# Editing a minibinder against ribonuclease VapC

A lone phenylalanine stands out in this largely helical site on ribonuclease VapC from Alphaproteobacteria, among leucines, an isoleucine and many polar residues. All structures and binding outcomes described here come from computation, not measurement.

Target sequence: MIVVDTSALVAILQHEPSAPACQKILEHESRVLISAGTFVEAMIVSRRRGFASTMEQFLHASISEIVPVTAERALLVAEANAMWGKSIHPAGLNFGDCFAYATAKEFGCPLLYIGNDFSRTDVVSAIARV

Starting minibinder, 66 residues: LEEIKKSVHRAKRRSMAAFLDVHAEVVRREAAGDDQGKINDLKRVRSLLAATVATLKEMEEILAQL

The binder begins with its first helix lying across the site, from H9 near target H28 to H23 near target L13. Its second helix meets the target around T54, H60 and A61.

## 1. R46K/E61D

What happens when R46K/E61D shortens two side chains on the second helix while keeping their charges?

Predicted binding is essentially unchanged, and the starting design stays. Lysine hydrogen-bonds to target T54 as arginine does, so either donor seems adequate. Binder E61 only grazes target S64, leaving little for the aspartate to lose.

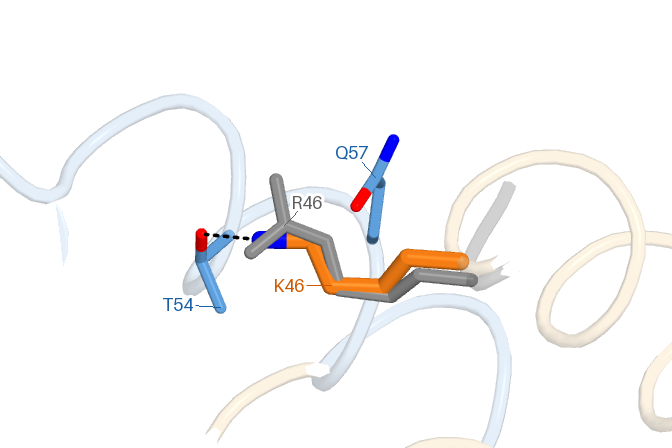
R46K near target T54 and Q57, with the old side chain gray, the new one orange and target residues blue. Each close-up shows one of several predicted models, with close polar atoms joined by dashes; the text goes by what most predictions agree on, which may be fewer bonds.

## 2. F19V/H23V

How does the first helix fare when F19V/H23V trades two rings for valines?

Predicted affinity falls. In the starting design, F19 rests against target Q57 and F58, while H23 touches target T54 and hydrogen-bonds to the backbone of target L13. The variant cannot be placed reliably, but valine probably lacks the reach, and its side chain cannot form that bond.

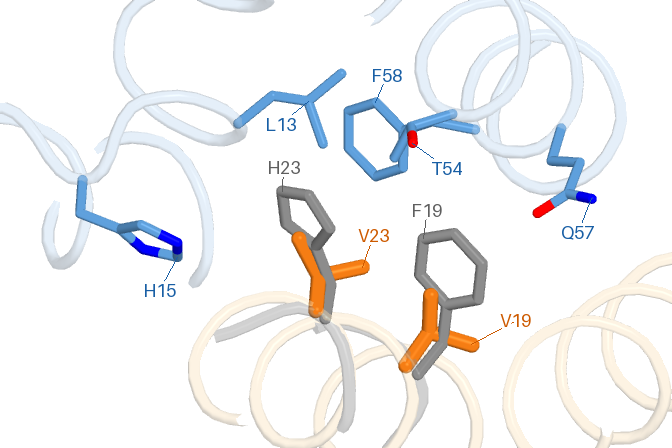
F19V/H23V laid onto the earlier pose, near target L13, T54, Q57 and F58.

## 3. L20Q/V27P

What is the effect of L20Q/V27P, also on the first helix?

The predicted effect is negative, with no dependable model of the complex. Binder L20 sits against target I12, Q23 and F58, a mostly nonpolar patch that may suit glutamine poorly. Binder V27 only brushes target H15, but proline could distort the helix, so either edit may be responsible.

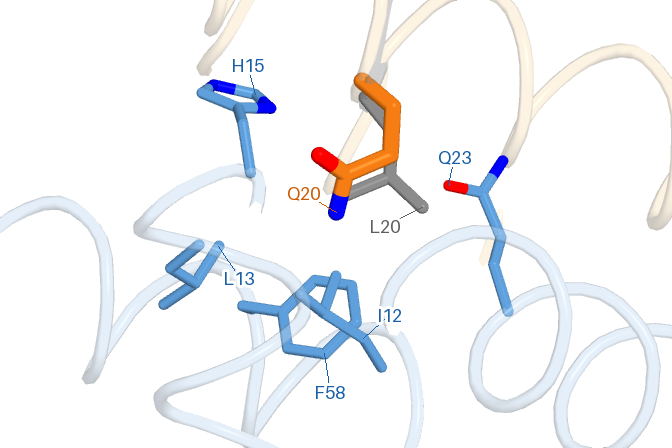
L20Q beside target I12, L13, Q23 and F58.

## 4. R13M/R14Q

What follows when R13M/R14Q removes two neighboring positive charges from the first helix?

Predicted affinity rises sharply, and this variant becomes the best design so far. Binder R13 lies against target E27 and H28, hydrogen-bonding to the latter. Methionine instead meets target L26, E27, F58 and S62, plausibly because a flexible, uncharged chain can settle beside the leucine and phenylalanine. Binder Q14 touches target E27, whereas R14 has no lasting contact.

The whole binder also shifts. Its H9 gains hydrogen bonds to the target backbone at L26, E27 and E29, while its M16 leaves target E27 and S62 and its F19 leaves target F58. Both edits carry forward, though this comparison cannot divide the credit.

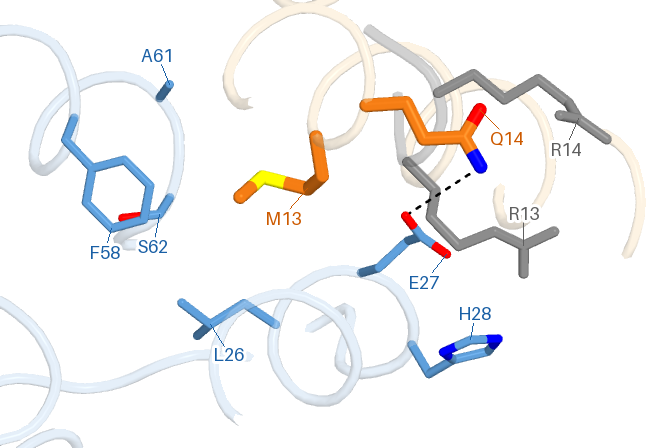
R13M/R14Q among target L26, E27, H28, F58 and S62.

## 5. M13R/D41L

With Q14 in place, what does M13R/D41L do?

Predicted binding is greatly reduced, so M13 stays. Arginine returns to target E27 and H28, the pose shifts, and binder H9 loses its new backbone bonds. Position 41, on the second helix, has no stable target contact with either residue. This points to methionine as the likely source of the preceding gain.

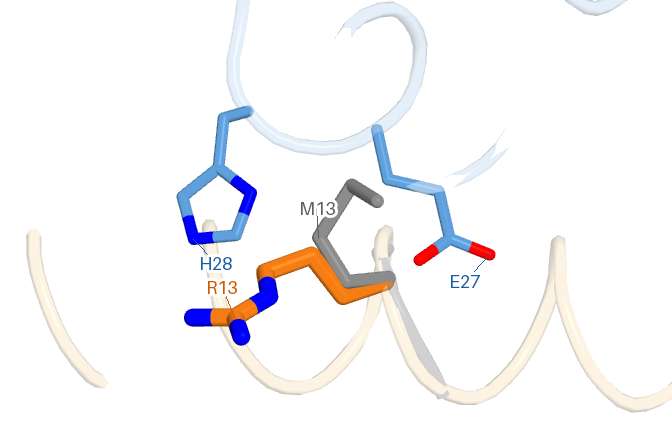
M13R near target E27 and H28, with the old binder laid onto the new pose.

## 6. H9Y/R10T

How does the design respond to H9Y/R10T, early in the first helix?

Predicted affinity falls steeply, and the variant's placement is uncertain. The edits replace the histidine that bonds to the target backbone at L26, E27 and E29, and an arginine that leans on target E27. Tyrosine is longer and lacks ring nitrogens, so it probably cannot reproduce those bonds, though R10T may contribute.

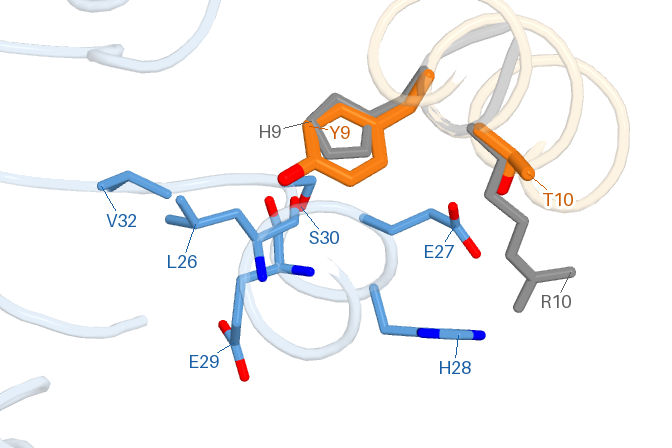
H9Y/R10T laid onto the earlier pose, near target L26, E27, H28 and E29.

## 7. K12Q/Q14A

What comes of editing both neighbors of binder M13 with K12Q/Q14A?

The predicted effect is strongly negative. In the best design so far, K12 donates a hydrogen bond to the backbone of target A61, and Q14 touches target E27. The shorter replacements may reach neither, but without a trustworthy structure this remains an inference.

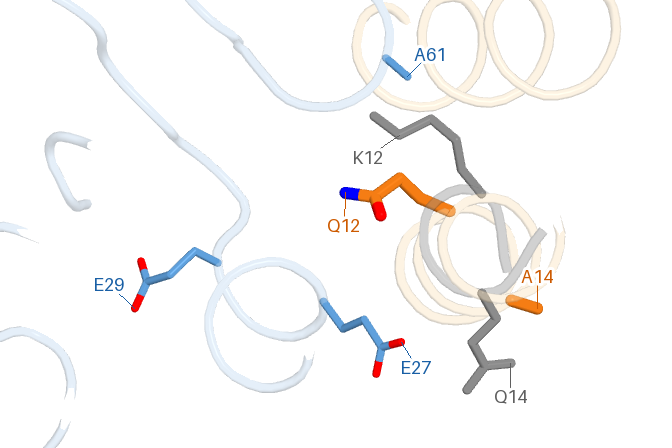
K12Q/Q14A with target E27, E29 and A61.

## 8. Q14R/A17F

What happens when Q14R/A17F restores an arginine and adds an aromatic ring to the first helix?

Predicted binding is improved, and both edits enter the best design so far. Binder A17 hardly reaches target Q23, whereas phenylalanine spreads across target I12, Q23, E27 and F58, apparently covering nonpolar surface that alanine leaves open. Binder R14 keeps the contact with target E27 and adds a salt bridge. Elsewhere, binder H9 gains target S30 and binder R10 leaves target E27. Either edit could explain the gain.

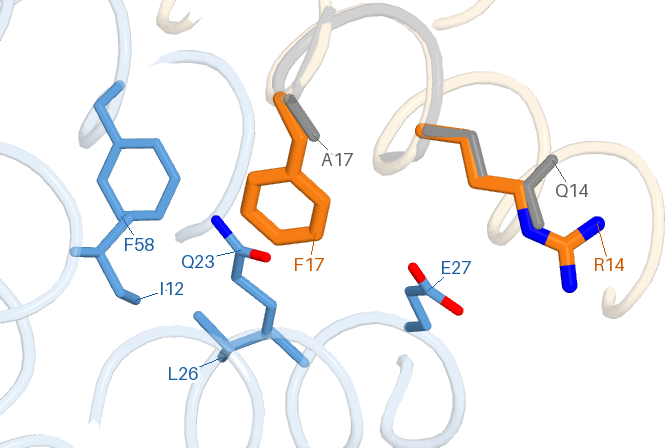
Q14R/A17F beside target I12, Q23, E27 and F58.

## 9. R14K/A50P

What results from R14K/A50P, one edit on each helix?

Predicted affinity holds about level, and neither edit is kept. Lysine preserves the salt bridge to target E27. Proline, like alanine, only skims target Q57. Binder K57 loses its bond to the backbone of target H60, at no evident cost.

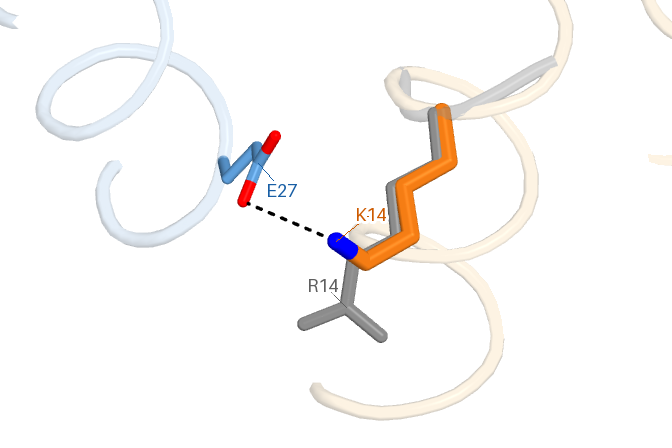
R14K next to target E27.

## 10. M13W/M16D

How does M13W/M16D, replacing two methionines on the first helix, turn out?

Predicted binding is much reduced, and no reliable pose emerges. Binder M13 fits among target L26, E27, F58 and S62, where rigid tryptophan may be too bulky. Binder M16 covers target Q57, F58 and A61, where aspartate would press a charge against partly nonpolar surface. The two effects cannot be separated.

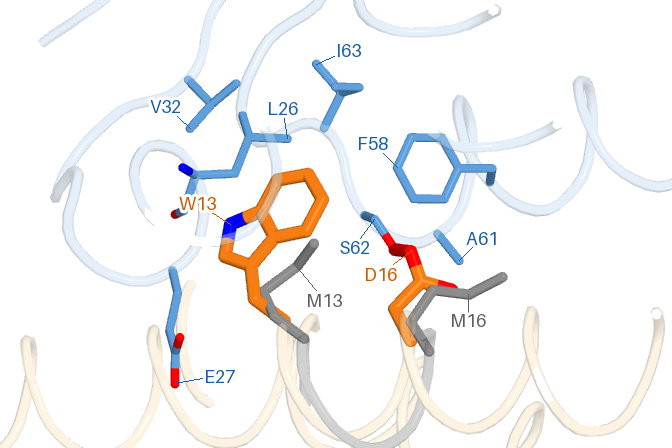
M13W/M16D among target L26, E27, F58, A61 and S62.

## 11. F17G/K57Q

What does F17G/K57Q do by removing a ring and a charge?

Predicted affinity falls a long way. Glycine gives up the phenylalanine's contacts with target I12, E27 and F58 and scarcely meets target Q23; it may also loosen the helix. On the second helix, glutamine loses the lysine's hydrogen bonds to target H60. Binder H9 also slips off target E29 and S30, so several losses may add up.

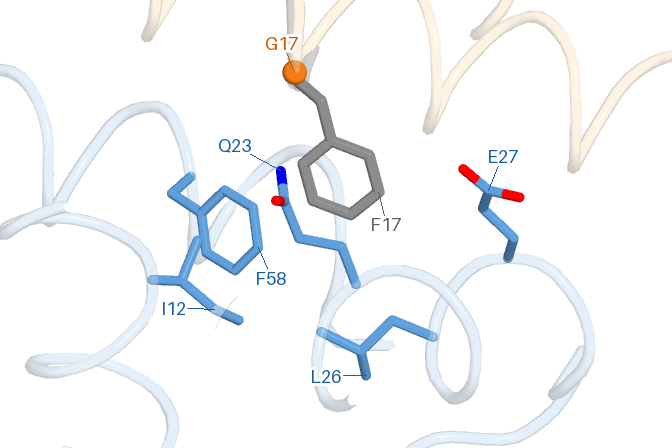
F17G facing target I12, Q23, E27 and F58.

## 12. M13L/V53Y

What is the outcome of M13L/V53Y, which leaves all charges alone?

The predicted effect is large and negative. Leucine still meets target L26, E27 and S62 but misses F58, and binder H9 loses its bond to target L26 and its packing against target E29 and S30. Methionine's unbranched reach may therefore matter as well as its hydrophobicity. However, tyrosine presses on target A61, which valine only grazes, and its bulk could also disturb the fit.

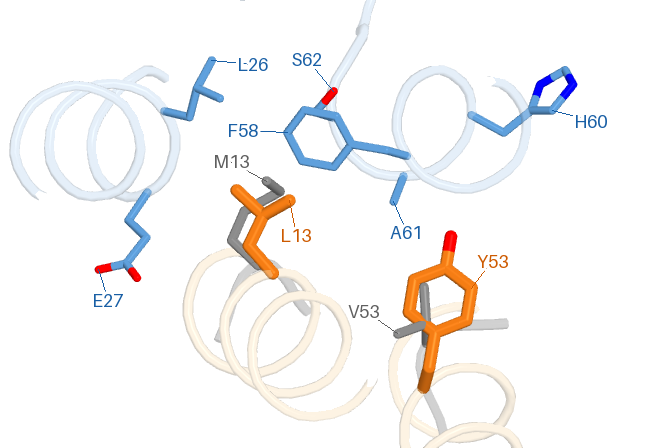
M13L/V53Y near target L26, F58, A61 and S62.

## 13. D21E/Q65K

How do the polar swaps D21E/Q65K affect the design?

Predicted binding is about unchanged, and the edits are set aside. Glutamate loses the hydrogen bond from binder D21 to target H15, and binder F17 loses touch with target E27, suggesting that neither contact is essential. Binder position 65 makes no steady contact either way.

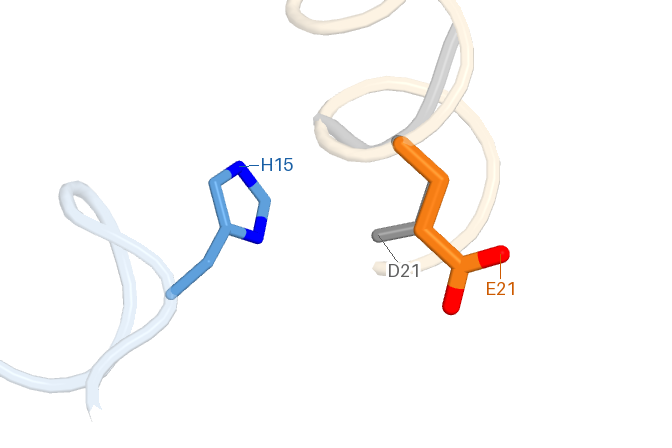
D21E beside target H15.

## 14. H9R/K12Y

What happens when H9R/K12Y replaces two residues that bond to the target backbone?

Predicted affinity falls markedly. Histidine's bonds to target L26 and E29 give way to glancing contacts from arginine. Tyrosine rests on target A61 without the lysine's bond, and binder M16, F17 and L20 each lose some packing. Both new residues can donate hydrogen bonds, so the difficulty is probably geometric.

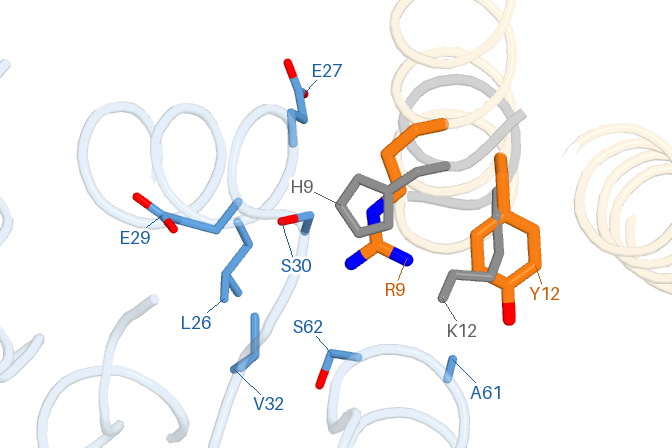
H9R/K12Y with target L26, E29, S30 and A61.

## 15. F17P/V53T

What effect does F17P/V53T have?

Predicted binding is heavily reduced, leaving the pose unresolved. Proline removes the ring that covers target I12 and F58, and it lacks the backbone amide hydrogen needed in mid-helix. That seems a likelier cause than threonine, which replaces a similarly sized valine in faint contact with target A61.

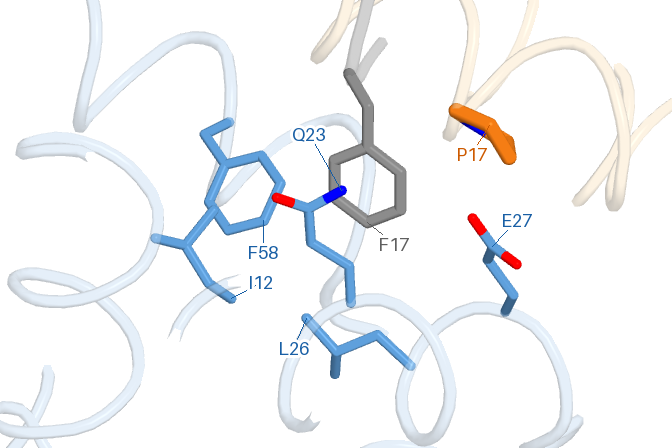
F17P near target I12, Q23, E27 and F58.

## 16. R14I/A50N

What follows when R14I/A50N makes one position nonpolar and another polar?

The predicted effect is roughly neutral, so the best design so far stands. Isoleucine touches target E27 without a salt bridge, asparagine remains at the fringe of target Q57, and binder F17 gains contact with target L26. The salt bridge thus looks dispensable, which suggests that A17F supplies most of the gain in variant 8.

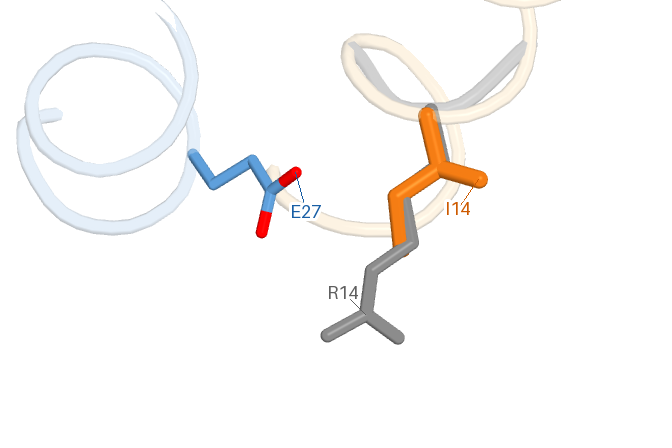
R14I next to target E27.

## The resulting design and what the target favors

The best design overall is variant 8, with predicted binding far better than at the start. Because position 14 returns to arginine, its net edits are R13M/A17F.

Final sequence: LEEIKKSVHRAKMRSMFAFLDVHAEVVRREAAGDDQGKINDLKRVRSLLAATVATLKEMEEILAQL

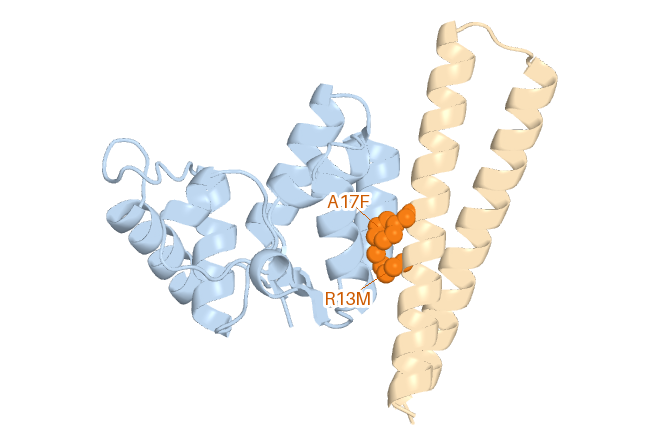
The final complex, with the target pale blue, the binder pale orange and the side chains from R13M/A17F as orange spheres.

The predictions favor a first helix that presents a nonpolar face around target F58. Its center is a flexible methionine at binder position 13, reaching target L26 and F58, and an aromatic ring at 17, covering target I12 and F58. Binder M16 and L20 extend that face.

Around it, the predictions favor histidine at 9 and lysine at 12 to bond with the target backbone. Binder F19, H23 and K57 also appear worth keeping, though all this evidence comes from paired edits. Binder positions 14, 21, 46, 50, 61 and 65 tolerate at least some substitution.

The models argue against arginine, leucine or tryptophan at 13, glycine or proline at 17, charged or polar residues at 16 and 20, and replacements at 9 and 12 that cannot keep the backbone hydrogen bonds.